Engineer: The target is a site-specific integrase from Vibrio, possibly just one domain of it: MYTQKLPIFPSQLADFKVKAKQFSSIIEDITGCKRISSFNRNDWLAVAIGYKGHSDLVQTSKQRTLTDRSSQLVIFSKSHYFSSKIKSIFASQLSTTQVDIELAVTKMRQIEREELLLSDQLADDATLPIPSHLLRSITSALMNLPDSMIANIWHLALLTGLRLNELLSRRMVDVQTDRLLVENKQQSKAQTVHLTERAALLINQIKNDNPDSIFLFESGSKANSSPISASYVIKSFKNLSKEIGQPITVQNARATYIYSFQRKSAENLSMSGLAGHKCVNMTKHYVTKVKALAEQTRRVRTSKQLPFYRT

The starting design is a 67-residue minibinder: GADELIHAFNMAYLFGKKAGMPKDEAEELLDNAEEVFEYLEEEGEVSSVQKAMFNFVQKQVIREFLL

This is the structural model for those sequences.
Amino acid sequence: MYTQKLPIFPSQLADFKVKAKQFSSIIEDITGCKRISSFNRNDWLAVAIGYKGHSDLVQTSKQRTLTDRSSQLVIFSKSHYFSSKIKSIFASQLSTTQVDIELAVTKMRQIEREELLLSDQLADDATLPIPSHLLRSITSALMNLPDSMIANIWHLALLTGLRLNELLSRRMVDVQTDRLLVENKQQSKAQTVHLTERAALLINQIKNDNPDSIFLFESGSKANSSPISASYVIKSFKNLSKEIGQPITVQNARATYIYSFQRKSAENLSMSGLAGHKCVNMTKHYVTKVKALAEQTRRVRTSKQLPFYRT
Amino acid sequence: GADELIHAFNMAYLFGKKAGMPKDEAEELLDNAEEVFEYLEEEGEVSSVQKAMFNFVQKQVIREFLL
């Protein structure tokens, strides 16, 4: 097994030191040991996650691009590999039991998990899934509009989960039979989004209704082919919201899509009639499947001679 | 790739919620799923929707089994 390195980005350097301080404070509380110096805690933590020391982590981090500014730094709950390395290194350096360090690691993993849940609430909580009766009301109101474009945007968002800006920037050439190409500006190649049969049919209808368009949703008032403005779409949903008496945005359609994939899976499971003891077996089956994918990933990384993380 | 991982991860969650899942098994599941997902992200094989779906299952596993 080769040494893994957890990528740290420049925007995360301050958070790295905060986590080292929190962890060291917890260790001091548990063990009663002398205060762990700032130099040692940062250096030991950096070594545990694959760097030569804190200076190496900082230098390596500065060479990385700031491509994922919204990513929360996760160290202690990242993987058992890193948490085991952290435990081993800190126990060795402090000449203390691994049990005491493991307890501190457990507390840090809990803190990171709680931070993850809180950060999601702050980032996306204003957007909730739409209950079925309201979806029917929205559909009826959209069908009363003279222009089908707003309805098509809503329904495609429901069927794909794409963000408004992702929908409005889609071109007719981005459409393939069962998938939609979506540009990833952080990568050199396009990402794919699988299209259900209904999504593909809707897109085909849009193409048939707009045979000369470059974009799926084009502005009607242009000398050049251009996508419909986000401001126009947002205003249209504000007007729809007033008509329905509830705030409705395209982000609600995305949230509905995300929630429905799990709800649909749960309904299929309930309808299967599986007895409780078979649920234990199926749990084991899928846990093993994920484990096998992880083992395959490690083999691929080893054969390419790449660290677990490079950027 | 990412759809395969998300499906297996989601099904492990749903069945595990019904049957119960020990905390250490849930941590292993989460660690393995995160490892695969991060690799796929590095390879540019994860859409924004797939990331949102993975994060949703991830939070459900944490909320159900690890808190």

How does it sit?

Analyst: All structures and binding effects here are predictions, and none of these binders has been made or tested. The binder uses three helices. The first lies against a largely hydrophobic target surface that includes Phe261, Leu269, Tyr286 and Leu293. The second presents acidic side chains to the target's Lys78, Arg113, Arg298 and Arg301. The third covers the target's Tyr257, Ile258 and Phe261 and reaches Leu117. This design is our template until an edited version outranks it.

Engineer: What does p.Ala8Tyr do in the first step?

Analyst: It ranks about level with the template. The binder's alanine touches the target's Lys289, and tyrosine also reaches Tyr286 and Leu293. Binder Glu4 loses Leu293, however, so the ring may partly be replacing an existing contact.

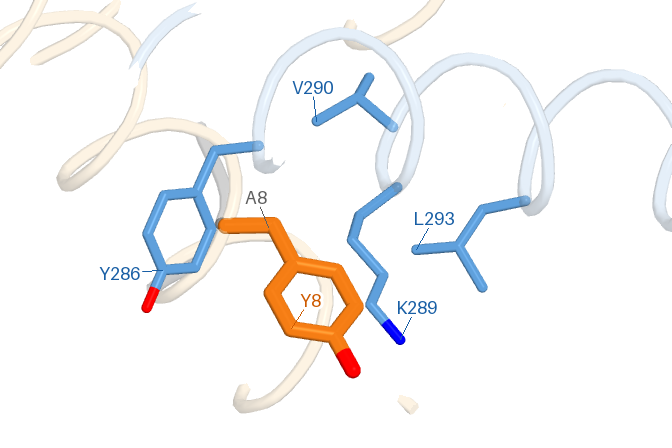
Binder edit p.Ala8Tyr, with the old side chain gray, the new one orange, and target residues Tyr286, Lys289, Val290 and Leu293 blue. Throughout, dashed lines are the polar contacts of just the one model drawn; the text counts only contacts that most of the models share.

Engineer: And p.Ala8Gly + p.Glu38Asp?

Analyst: Predicted affinity hardly moves. Glycine gives up the target's Lys289 and only grazes Tyr286 and Val290, while the shorter acid at 38 keeps the salt bridge to target Lys78. Position 8 seems indifferent to size.

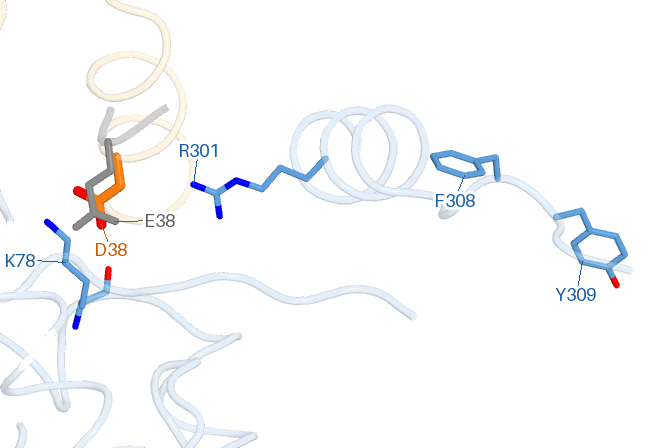
The p.Glu38Asp edit near target Lys78 and Arg301.

Engineer: What about p.Val36Met + p.Glu45Arg?

Analyst: The pair ties with the template in silico. Valine rests against the target's Leu293 and Ala294, whereas methionine keeps only Leu293. Binder loop position 45 just brushes target Gln191 with either charge, which may be why the reversal is tolerated.

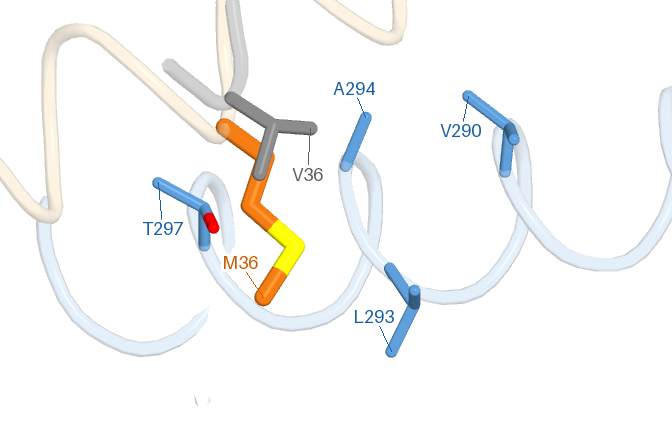
The p.Val36Met edit beside target Leu293 and Ala294.

Engineer: How does p.Glu35Arg + p.Leu66Met fare?

Analyst: Predicted binding stays much the same. Binder position 35 trades a salt bridge with target Arg298 for a hydrogen bond to His80, and position 66 shifts from target Arg113 to Gln110. Binder Glu34 takes over the Arg113 bridge from Glu27, so this polar face seems able to swap partners.

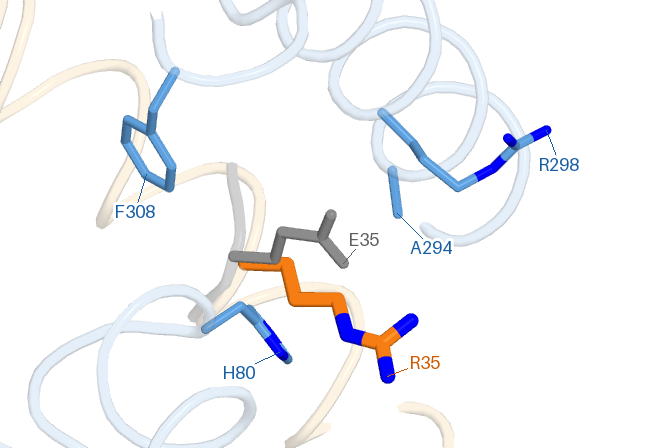
The p.Glu35Arg edit with target His80 and Arg298.

Engineer: Suppose we take p.Ala8Tyr + p.Glu27Leu?

Analyst: That comes out neither ahead nor behind in the prediction. Tyrosine again reaches the target's Tyr286, Lys289 and Leu293. Leucine cannot keep Glu27's salt bridge to target Arg113, but binder Glu34 forms one instead, plausibly covering the loss.

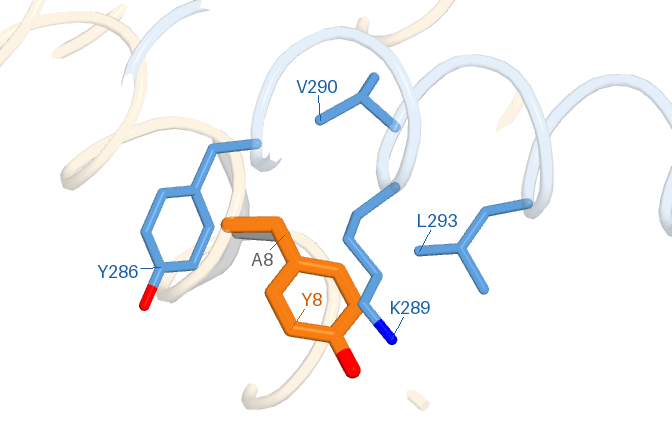
The p.Ala8Tyr edit among target Tyr286, Lys289 and Leu293.

Engineer: What happens with p.Lys18Met?

Analyst: The ranking is essentially unchanged. Both side chains lie against the target's Leu269 and Cys279. Methionine resembles lysine's hydrocarbon stem, which suggests that the stem matters more here than the charge.

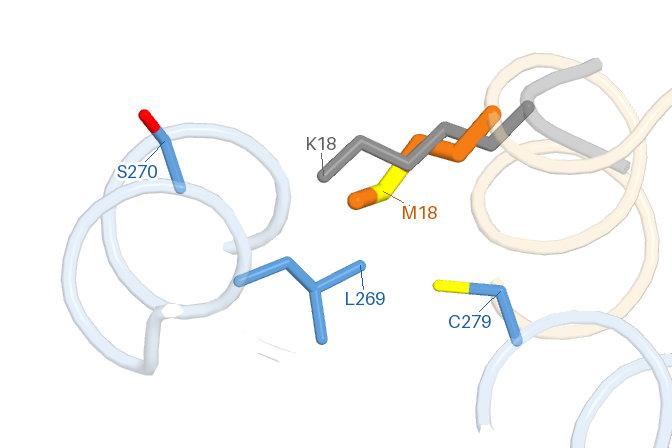
The p.Lys18Met edit next to target Leu269 and Cys279.

Engineer: And p.Glu42Lys + p.Glu45Gln?

Analyst: Predicted affinity holds about steady. Neither new side chain has a lasting target contact. Binder position 42 loses its salt bridge to target Arg301, but binder Glu35 picks up that arginine, which may compensate. The templates's sequence is still the starting one.

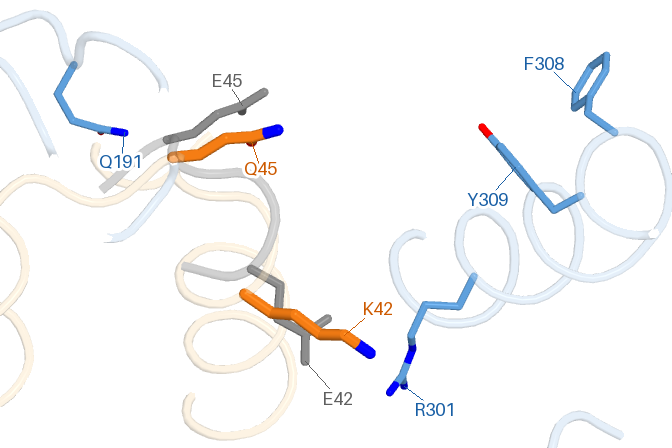
The p.Glu42Lys + p.Glu45Gln edits near target Gln191 and Arg301.

Engineer: What does p.Phe15Leu + p.Ser47Thr give?

Analyst: It ranks higher and becomes the template. Leucine lets go of the target's Leu274 but keeps Leu269, Cys279, Met282, Thr283 and Tyr286, along with the backbone hydrogen bond to Thr283. Binder Met11 and Leu14 now reach Leu269 too, so the smaller residue may let the helix settle. In the loop, threonine rests against target Gln191, which serine only skims. The edits arrive together, so neither can take the credit alone.

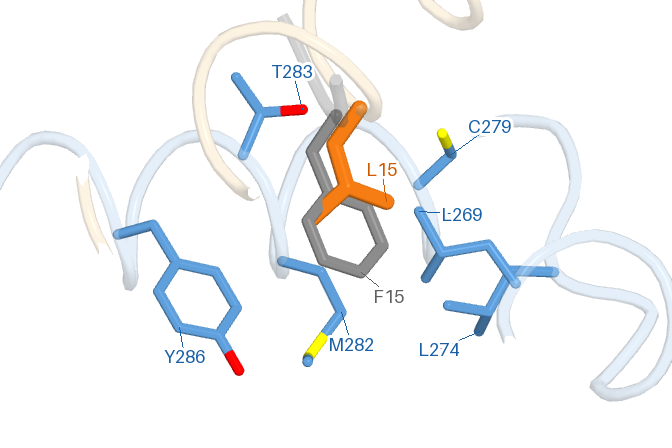
The p.Phe15Leu edit among target Leu269, Leu274, Cys279, Met282, Thr283 and Tyr286.

Engineer: On that template, what about p.Glu38Asn?

Analyst: Predicted binding is stronger, and the edit is carried forward. In this template, the glutamate makes only glancing contact with the target's Lys78 and Arg301. Asparagine sits against Lys78 and hydrogen-bonds to its backbone, while binder Asp and Glu neighbours rearrange: Glu42 gains a salt bridge to Lys78 and Glu27 loses its bridge to target Arg113. A short amide, able to donate hydrogen bonds as well as accept them, probably suits this target loop better than a loosely engaged acid.

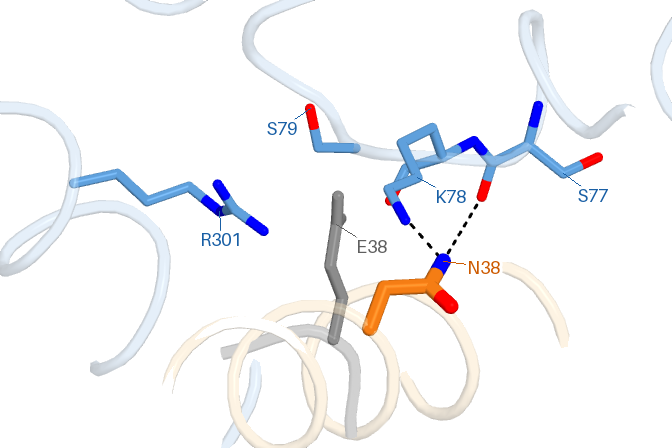
The p.Glu38Asn edit beside target Ser77, Lys78 and Ser79.

Engineer: How does p.Tyr13Thr + p.Glu42Gln compare?

Analyst: It underperforms in silico, so the template stays. Threonine loses the tyrosine's contact with target Gln262, and glutamine gives up salt bridges to target Lys78 and Arg301. Either loss could be responsible. Removing that acid is tolerated in the earlier step with lysine, but there it has no bridge to Lys78 to lose.

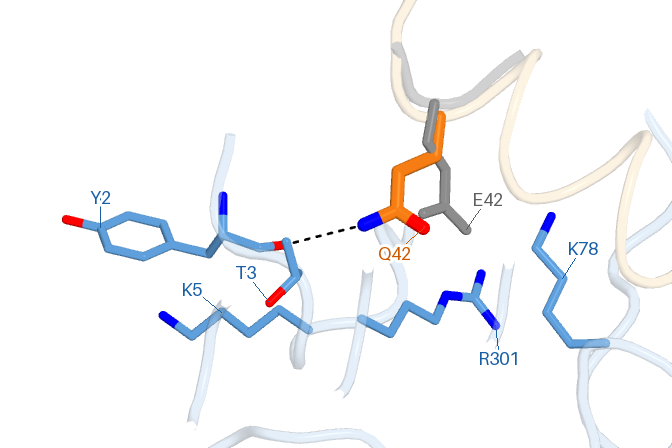
The p.Glu42Gln edit near target Lys5, Lys78 and Arg301.

Engineer: And p.Met53Gln?

Analyst: It ranks alongside the template without displacing it. Methionine touches the target's Tyr257 and Phe261, and glutamine touches Ile258 and Phe261, so a polar residue of similar length apparently serves. Binder Tyr13 also loses target Gln262 here, hinting that this contact is not essential.

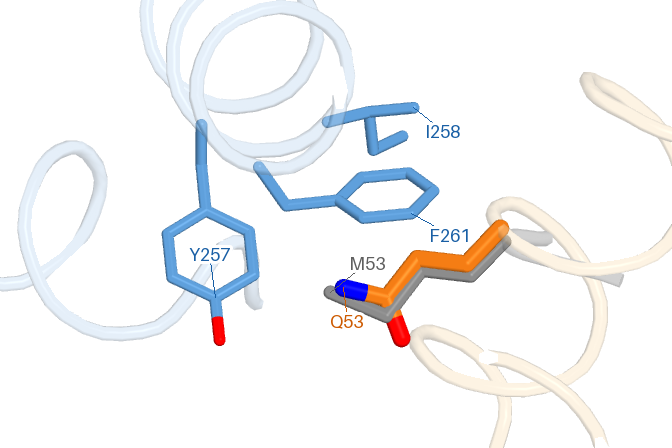
The p.Met53Gln edit with target Tyr257, Ile258 and Phe261.

Engineer: What comes of p.Asn10Val + p.Ala12Phe?

Analyst: Predicted affinity falls, and the pair is dropped. Valine stays against the target's Phe261 but cannot make asparagine's hydrogen bonds to Gln262 and Ser265. At binder position 12, alanine touches target Tyr286, while phenylalanine meets Thr283 and Val287 instead. Lost hydrogen bonds, added bulk or both could explain it.

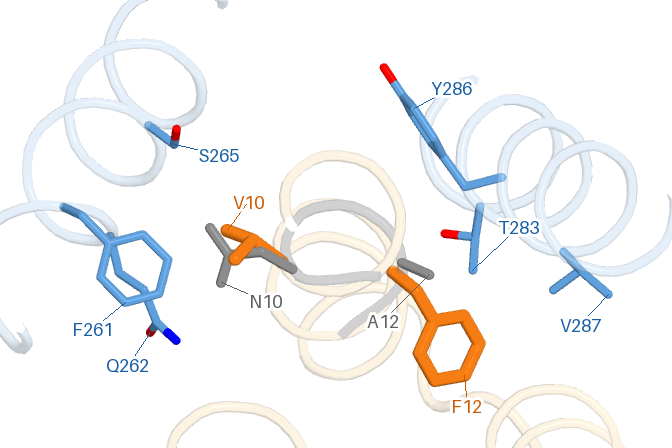
The p.Asn10Val + p.Ala12Phe edits with target Phe261, Gln262, Ser265, Thr283, Tyr286 and Val287.

Engineer: What about p.Ser48Asp?

Analyst: The prediction is effectively a draw. Serine hydrogen-bonds to the target's Glu166 and, through its backbone, to Arg254. Aspartate forms salt bridges with Arg163 and Arg254 but puts a negative charge near Glu166, so attraction and repulsion may cancel.

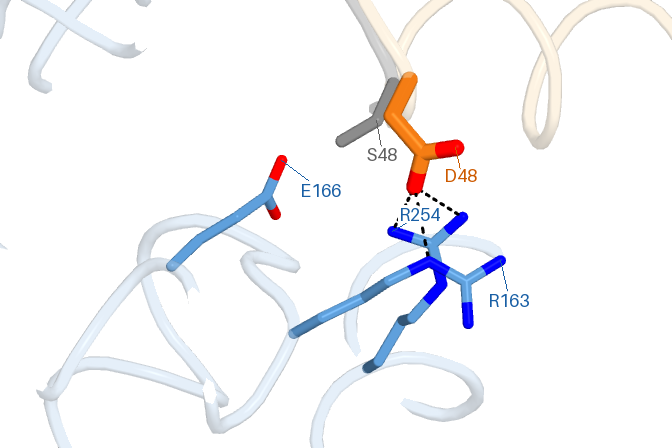
The p.Ser48Asp edit among target Arg163, Glu166 and Arg254.

Engineer: And p.Asn32Asp + p.Glu42Asp?

Analyst: This pair comes out ahead in the prediction and is kept. Binder Asp32 retains asparagine's contacts with the target's Val290, Lys291 and Ala294, and adds a salt bridge to Arg298. Asp42 preserves the bridges to target Lys78 and Arg301, and binder Glu35 also engages Arg301. Extra negative charge plausibly suits this basic patch, though neither edit is seen alone.

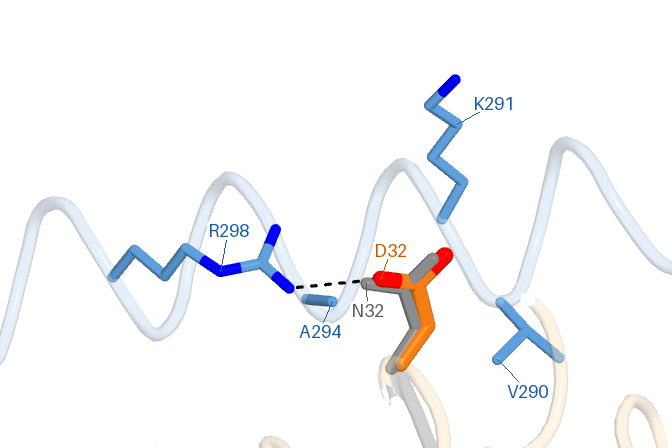
The p.Asn32Asp edit with target Val290, Lys291, Ala294 and Arg298.

Engineer: Which design is best overall?

Analyst: The one carrying p.Phe15Leu + p.Asn32Asp + p.Glu38Asn + p.Glu42Asp + p.Ser47Thr. It ranks far higher than the start, and its interface is predicted with confidence: GADELIHAFNMAYLLGKKAGMPKDEAEELLDDAEEVFNYLEDEGEVTSVQKAMFNFVQKQVIREFLL

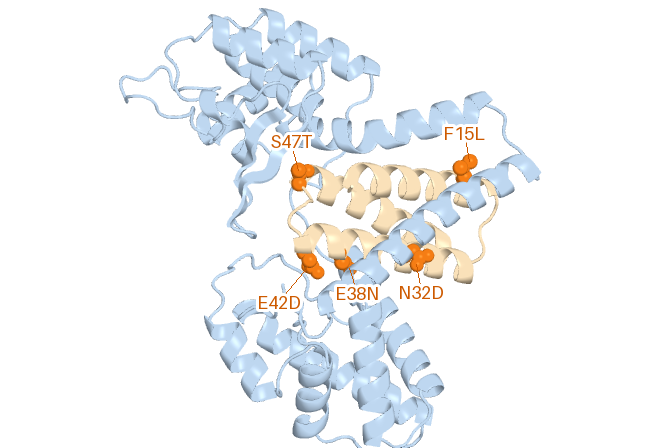
The final complex, with the target pale blue, the binder pale orange, and side chains that differ from the start as orange spheres.

Engineer: So what does this target want from a binder?

Analyst: The predictions favor hydrophobic side chains at binder positions 11, 14 and 15, around the target's Leu269 and Tyr286, with leucine sufficient at 15. Binder Val49, Ala52 and Phe56 cover the target's Tyr257–Phe261 stretch, though no step varies them. On the second helix, the predictions favor acids at 32 and 42 facing target Arg298, Arg301 and Lys78, supported by binder Glu35, and asparagine at 38 for the Lys78 backbone. Threonine at 47 accompanies a gain, while the edits at 8, 18, 36, 45 and 53 make little difference.

They disfavor pairing a nonpolar residue at 10 with a bulky one at 12, and shrinking Tyr13 while neutralizing position 42. New salt bridges bring no predicted gain when the acid also sits beside target Glu166.